User: The target is molybdenum cofactor cytidylyltransferase from Thiohalophilus.

Target sequence: MSPVTGILLAAGQSRRFGRNKLLQPLSNQVPMVAQAARKLKAVLPESVAVVGPDDPRTAELLEAEGLQVVINPQPETGMGCSLACAVRASHDAPGWLITLGDMPWIDKQTTRAIATALQLPRDIIAPLYGDRRGHPVGFGSAYVRDLLALDGDHGARPILNANPQHLTLVSVNDPGVLRDVDYPEDMSSSEF

Starting nanobody, numbered sequentially: QVQLQESGGGLVMTGGSLRLSCAVSGRTFDRLLMAWFRQAPGKEREFVSGMLISNGKPYSADSVKDRFTISRDKTKNTVYLQMNSLKPEDTAVYYCAALRLLGVDHTPAESLYYYWGQGTQVTVSS

Predicted structure:
Amino acid sequence: MSPVTGILLAAGQSRRFGRNKLLQPLSNQVPMVAQAARKLKAVLPESVAVVGPDDPRTAELLEAEGLQVVINPQPETGMGCSLACAVRASHDAPGWLITLGDMPWIDKQTTRAIATALQLPRDIIAPLYGDRRGHPVGFGSAYVRDLLALDGDHGARPILNANPQHLTLVSVNDPGVLRDVDYPEDMSSSEF
Amino acid sequence: QVQLQESGGGLVMTGGSLRLSCAVSGRTFDRLLMAWFRQAPGKEREFVSGMLISNGKPYSADSVKDRFTISRDKTKNTVYLQMNSLKPEDTAVYYCAALRLLGVDHTPAESLYYYWGQGTQVTVSS
């Protein structure tokens, strides 16, 4: 059984930091996006990252982490278009596991559990922490056309909403599946 | 698709027993968390008992854990609720519910259950 393709979305806006937040170092001095990439790559060695056209630093960093970088030439068109770019580059994959560059705290064991649960072409797999669904989210190959047709700011949520009967939840004890970094103060907490 | 069909409800005297059944259609029985909920007149629906089908691990509300037993038959794709020592306060509509779930470290909230049966009435008389 061929492994699924990891997708790391890294083309988003970072103006809330005043600079590219994905390049900001975490408390361990690793750039945010590099930490997210390492955790994904540790489980899915054939992974694709999506970067914006004017961000060569992020592209170089993600290539150094071993990810295939693709460019979304119009990142303002939203996360859906970024996902479509990644799927276009990996069209023949048996499935995709989607994560975000601003979510560096997802445990690799969570990512492995989602990837392992993704068995059938019509599977959709997501982690559950408490009563909340998080990331990463896996899609089987039956969704290739739906993923290629995505646009807008909601990522793959339209596909999830249209296919609840195919969603399988994986209960995890990993709060990192819900934790993104939105503001500089999120990075300075000693509690991380 | 998952479809759920309950049976086995009815009228029973205090102290008696009933067994509810929930037949599950579809090929994904082994990926389900199955649960029984109940709703008494004028009350909110509440969790009764559940089971992760893959490993047979049961979970029960404290109010029923010594009297009700959930079980499964994988060859018939069916979940059962054996209700013993019934009391008038057990009178309710009992619903079978399911969600596709792997790994369980707590009882999921009712809102996460996607599949629901139509319900079966249990009436416990004095």

Model: Every structure and outcome here comes from a prediction model, with no binding measured.

User: The first trial is L99Y + P108L, in the binder's CDR3. Leu99 only grazes target Leu169, and Pro108 grazes target Asp131. What happens?

Model: The pair is computed to be unfavorable. Tyr99 rests against Leu169, but Leu108 finds no lasting partner, and binder Ala109 loses its backbone hydrogen bond to Asp131. Either substitution could be responsible.

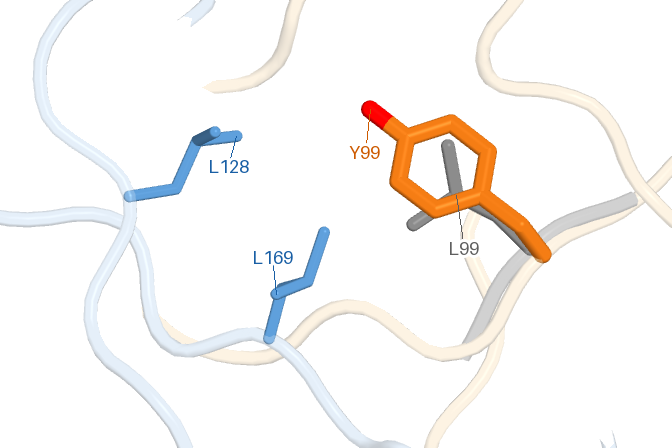
L99Y near target Leu128 and Leu169, with the old side chain gray, the new one orange and target residues blue. Only one of the repeated predictions is pictured each time, with dashes for its possible hydrogen bonds; the description keeps to bonds found in a majority of the models.

User: What about L101H + L112P? In CDR3, Leu101 lies against target Leu169, and Leu112 against target Leu128 and Asp131.

Model: This is computed to be strongly unfavorable. The binder can no longer be placed reliably. Losing both leucines may remove nonpolar support, and proline may distort the loop.

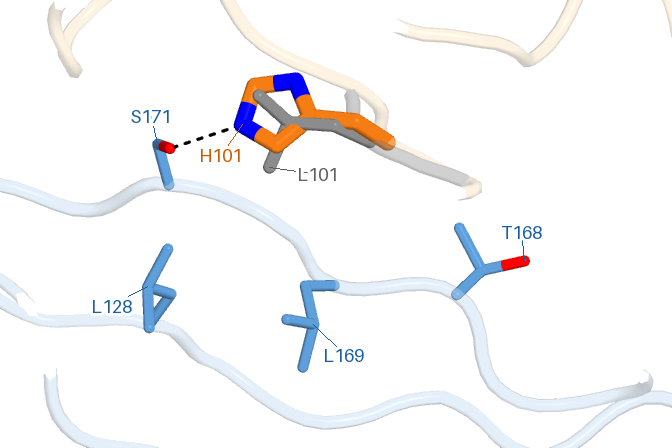
L101H near target Leu128, Leu169 and Ser171.

User: And L99K + R100L? Beside Leu99, Arg100 hydrogen-bonds to the target's Gln165 backbone, contacts Leu167 and Thr168, and pairs backbones with Leu169.

Model: Together they are computed to be unfavorable. Lys99 gains a hydrogen bond to the Leu167 backbone, but Leu100 cannot make the one to Gln165, and binder Leu112 shifts off target Leu128 and Asp131. Those losses may outweigh the gain.

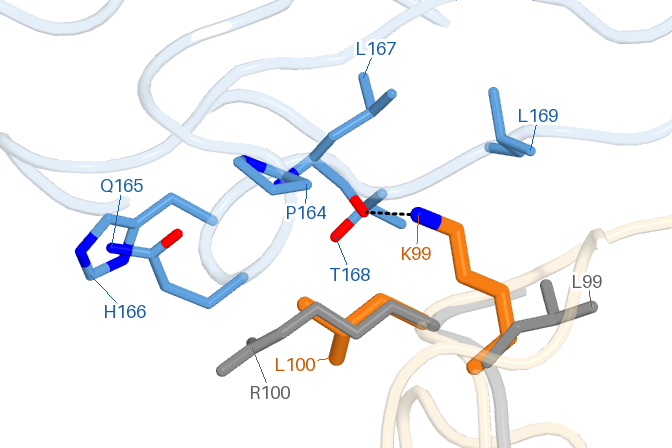
L99K + R100L near target Gln165, Leu167, Thr168 and Leu169.

User: How does L102N fare? Leu102 touches target Thr168 and Val170 and makes backbone hydrogen bonds with Leu169 and Ser171.

Model: It is computed to be neutral and is not kept. Asn102 retains the Val170 contact and the backbone bonds, while contacts elsewhere are traded. Pairing with this target strand probably depends little on the side chain here.

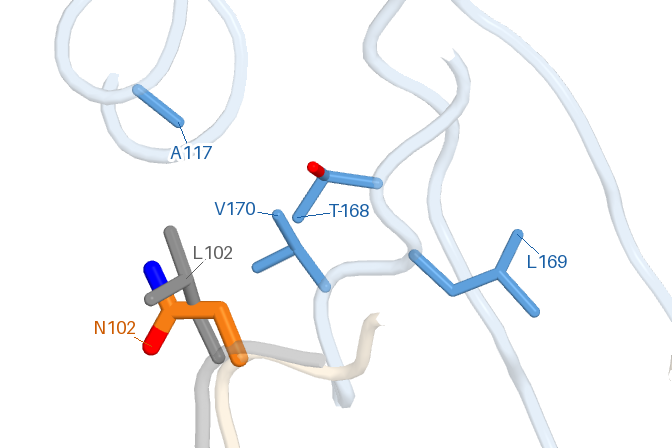
L102N near target Thr168, Leu169 and Val170.

User: Next is Y115M. This CDR3 tyrosine leans on target Gln165 and hydrogen-bonds to its backbone.

Model: The computed effect is neutral, so Tyr115 stays. Met115 holds no persistent contact, suggesting that the tyrosine's interactions are dispensable.

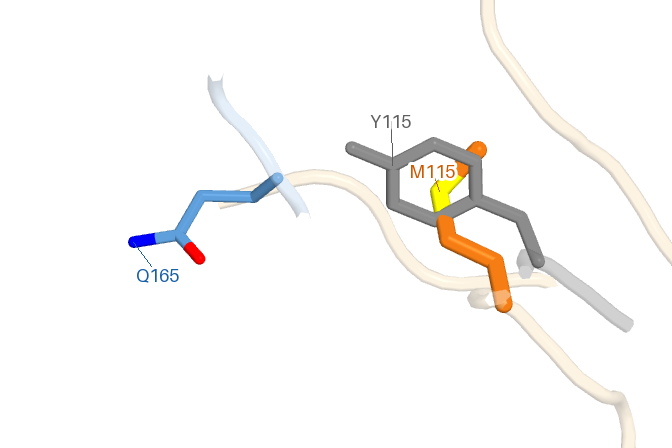
Y115M beside target Gln165.

User: What does L101H do alone, replacing the leucine against target Leu169?

Model: It is computed to be unfavorable. His101 still touches Leu169 and adds a hydrogen bond to target Ser171, but a polar ring may suit this nonpolar neighbor poorly. The penalty is milder than with L112P included, which implicates the proline in that larger loss.

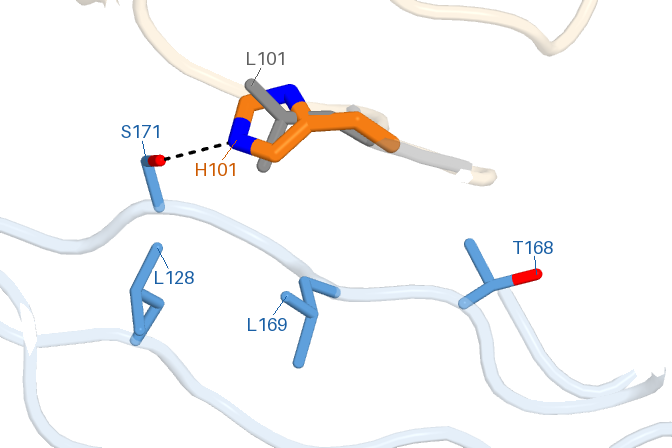
L101H near target Leu169 and Ser171.

User: And L101I, at that same Leu169 contact?

Model: Isoleucine is computed to be favorable, and this design becomes the current lead. Ile101 keeps the contact, while the salt bridge from binder Arg31 to target Asp123 disappears. The contacts do not explain the gain, though a beta-branched residue may favor the extended backbone needed for strand pairing.

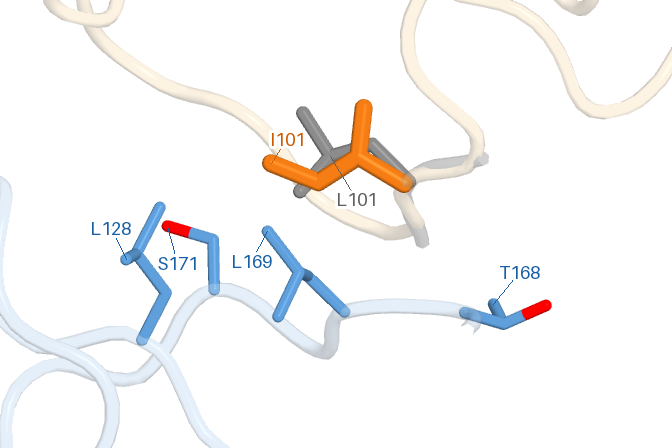
L101I near target Thr168, Leu169 and Ser171.

User: Now Y114D. In CDR3, Tyr114 sits against Pro164 and Gln165 in a target helix.

Model: The substitution is computed to be very unfavorable. Asp114 has no stable partner, and binder Ala109 lets go of target Asp131. A short, charged side chain probably cannot replace the nonpolar contact with Pro164.

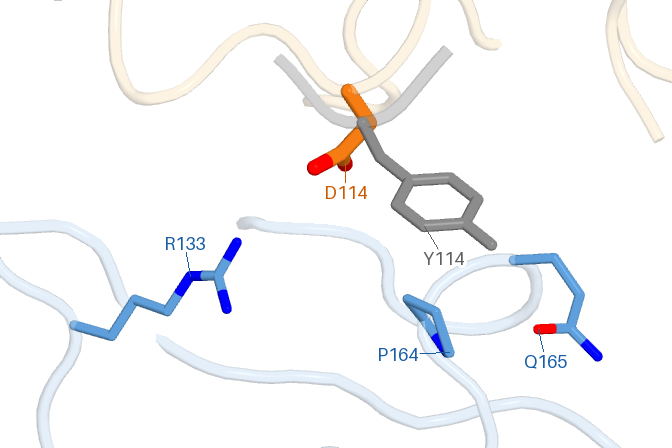
Y114D near target Arg133, Pro164 and Gln165.

User: What about L102M? Leu102 now touches target Thr168 and still pairs with Leu169 and Ser171.

Model: Methionine is computed to be neutral and is not adopted. It reproduces those contacts, again suggesting a tolerant position.

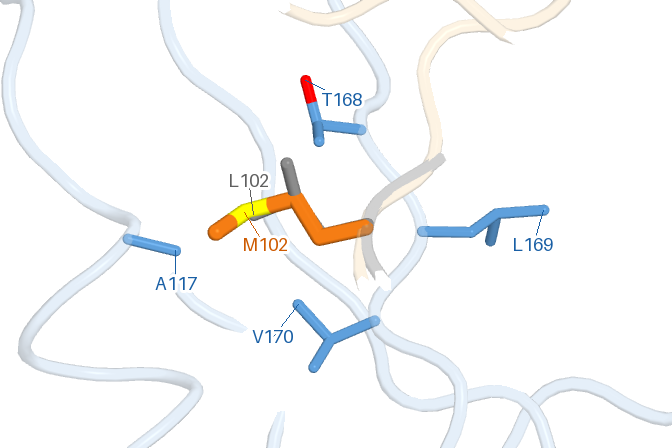
L102M near target Thr168, Leu169 and Val170.

User: How about I101E, where Ile101 meets target Leu169?

Model: The computed effect is severely unfavorable, and the prediction settles on no dependable binding arrangement. Burying a charge against leucine is likely to be costly.

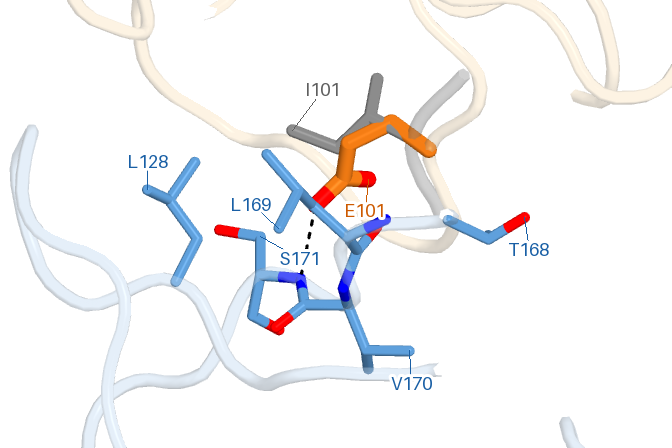
I101E near target Leu128, Leu169 and Ser171.

User: Next is R100K + L102I. Both old residues touch target Thr168 and pair with its strand, and Arg100 also hydrogen-bonds to Thr168 and the Gln165 backbone.

Model: This combination is computed to be favorable and gives the current lead. Lys100 keeps the bond to Gln165 but not to Thr168, Ile102 adds contact with target Val170, and the backbone pairing survives. A better nonpolar fit is plausible, but neither substitution is tested alone.

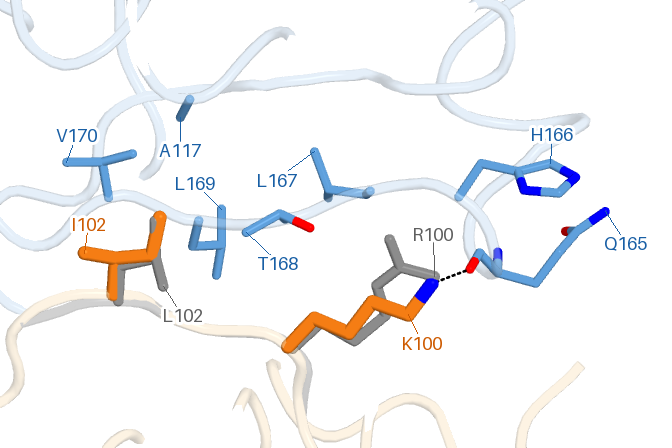
R100K + L102I near target Gln165, Thr168, Leu169 and Val170.

User: And P108S, where the proline just brushes target Asp131?

Model: It is computed to be favorable and joins the current lead. Ser108 also hardly touches Asp131, but binder Val104 and Asp105 gain hydrogen bonds to target Ser171, while Ile101 loses its Leu169 contact. Serine may act indirectly, letting the loop settle differently.

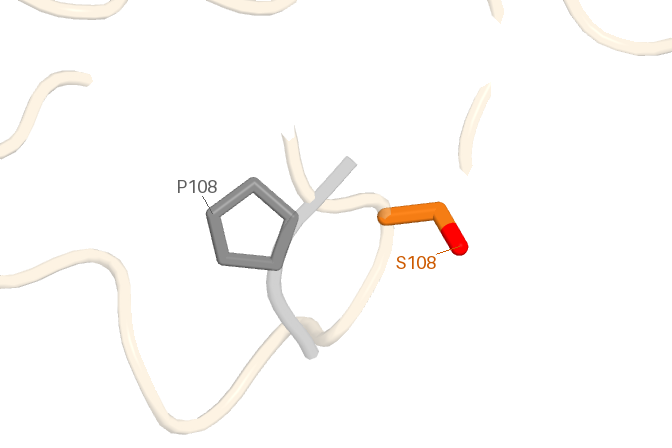
P108S, with the old binder laid onto the new pose and no target residue close enough to draw.

User: What does G103L do? This CDR3 glycine makes only glancing contact with target Ser171.

Model: It is computed to be highly unfavorable. Leu103 reaches target Val170 and Ser171, but binder Asp105 leaves target Leu128, and binder Tyr114 loses a hydrogen bond to target Arg133. The loop may need glycine's small size or backbone freedom.

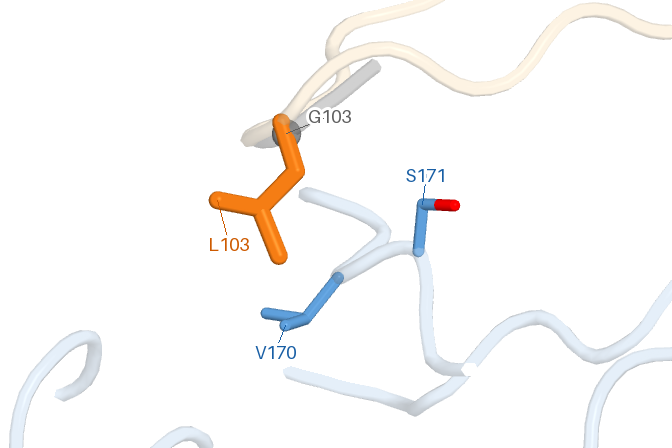
G103L beside target Val170 and Ser171.

User: Then A109W? Ala109 is lightly touching Asp131 in a target loop.

Model: Tryptophan is computed to be very unfavorable, leaving the binder's position uncertain. Its large ring probably does not fit this loop arrangement.

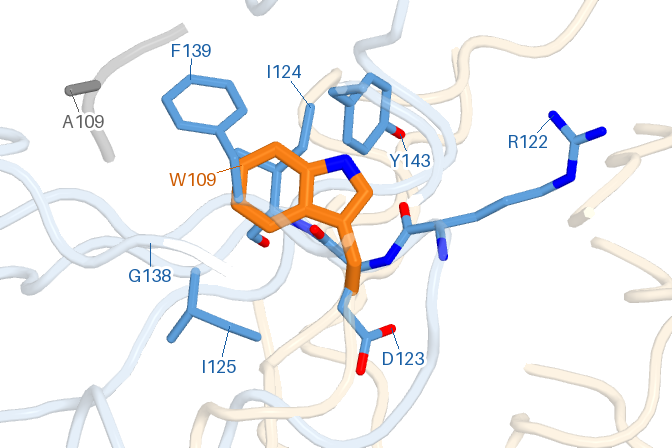
A109W laid onto the earlier design's pose, near target residues including Asp123, Ile124, Ile125 and Phe139.

User: What about T107L + L112G? In CDR3, Thr107 hydrogen-bonds to target Asp131, and Leu112 rests against it.

Model: The pair is computed to be sharply unfavorable, with no trustworthy complex emerging. Leucine lacks the hydroxyl and glycine lacks a side chain, so both supports at Asp131 may be lost. Their separate costs are unknown.

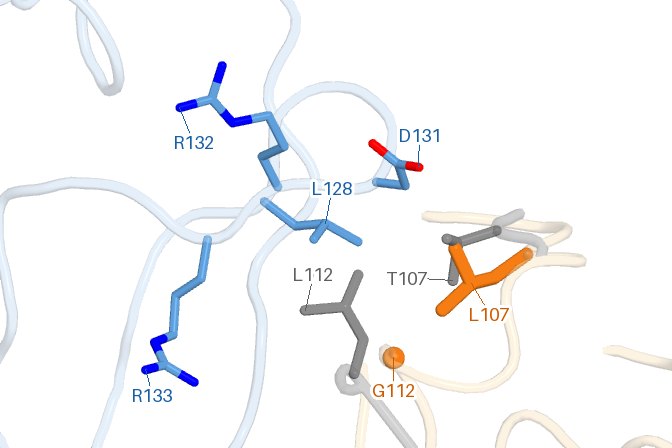
T107L + L112G near target Leu128, Asp131 and Arg133.

User: And T107R, replacing that threonine bonded to target Asp131?

Model: This is computed to be strongly unfavorable. Despite its opposite charge, Arg107 leaves Asp131, touching target Leu128 and hydrogen-bonding to Ser171 and the Gly130 backbone. Binder Val104 loses its own bond to Ser171. Threonine's short reach probably positions the loop better.

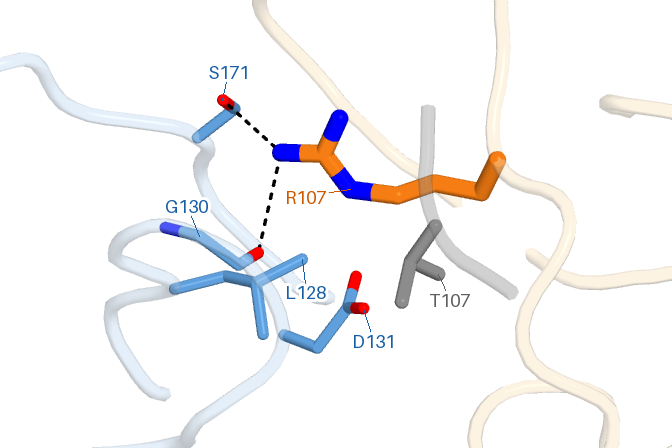
T107R near target Leu128, Gly130, Asp131 and Ser171.

User: Next is D105S + Y114V. Asp105 contacts target Leu128 and hydrogen-bonds to Ser171; Tyr114 contacts target Pro164 and Leu167 and hydrogen-bonds to Arg133.

Model: Together they are computed to be favorable and enter the current lead. Ser105 only skims its neighbors, Val114 keeps the Pro164 contact, and binder Ile101 returns to target Leu169. Smaller side chains may ease the fit, and valine stays nonpolar where the earlier aspartate did not. The credit cannot be divided.

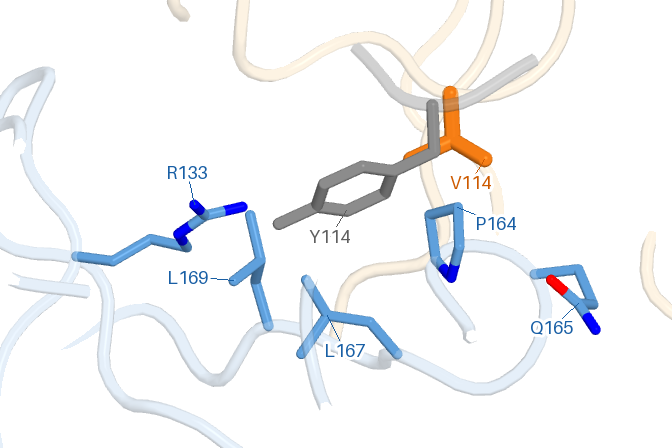
Y114V near target Arg133, Pro164 and Leu167.

User: How does I101S fare, with Ile101 back against target Leu169?

Model: Serine is computed to be unfavorable. It scarcely reaches target Thr168 or Leu169, and binder Val104 moves against Leu169, losing its backbone bond to target Ser171. Serine is probably too small and polar to fill the space.

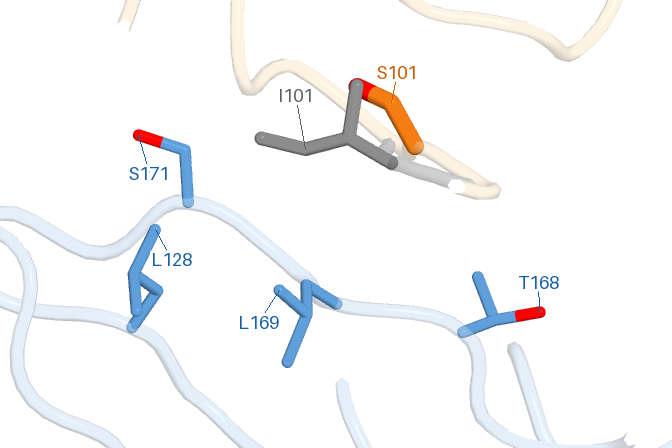
I101S near target Thr168, Leu169 and Ser171.

User: Which design is best overall?

Model: The one carrying R100K + L101I + L102I + D105S + P108S + Y114V. It is computed to be far more favorable than the start, with a confidently predicted interface.

Final sequence: QVQLQESGGGLVMTGGSLRLSCAVSGRTFDRLLMAWFRQAPGKEREFVSGMLISNGKPYSADSVKDRFTISRDKTKNTVYLQMNSLKPEDTAVYYCAALKIIGVSHTSAESLYVYWGQGTQVTVSS

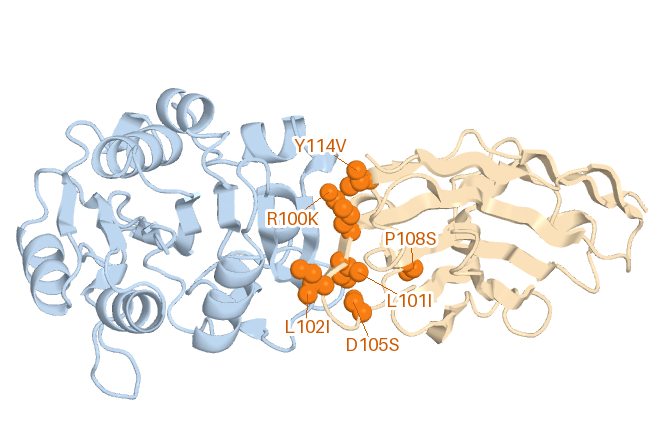
The final complex, with the target pale blue, the binder pale orange and the side chains that differ from the start as orange spheres.

User: So what does this target want from a binder?

Model: The predictions favor a CDR3 whose backbone pairs with the target strand at Leu169 and Ser171, through binder positions 100, 102 and 104. Position 101 needs a nonpolar side chain against Leu169, with isoleucine the best tried. Lysine at 100, reaching the target's Gln165 backbone, works together with isoleucine at the tolerant position 102.

At target Asp131, they favor binder Thr107 for its hydrogen bond, a small Ala109, and Leu112, which also contacts target Leu128 and Arg133. A nonpolar residue at 114 suits target Pro164, and the best design has serines at 105 and 108.

They disfavor polar or charged residues at 101, aspartate at 114, bulk at 103 or 109, and arginine at 107. Replacing Leu112 with proline or glycine also looks risky, though both appear only in paired substitutions.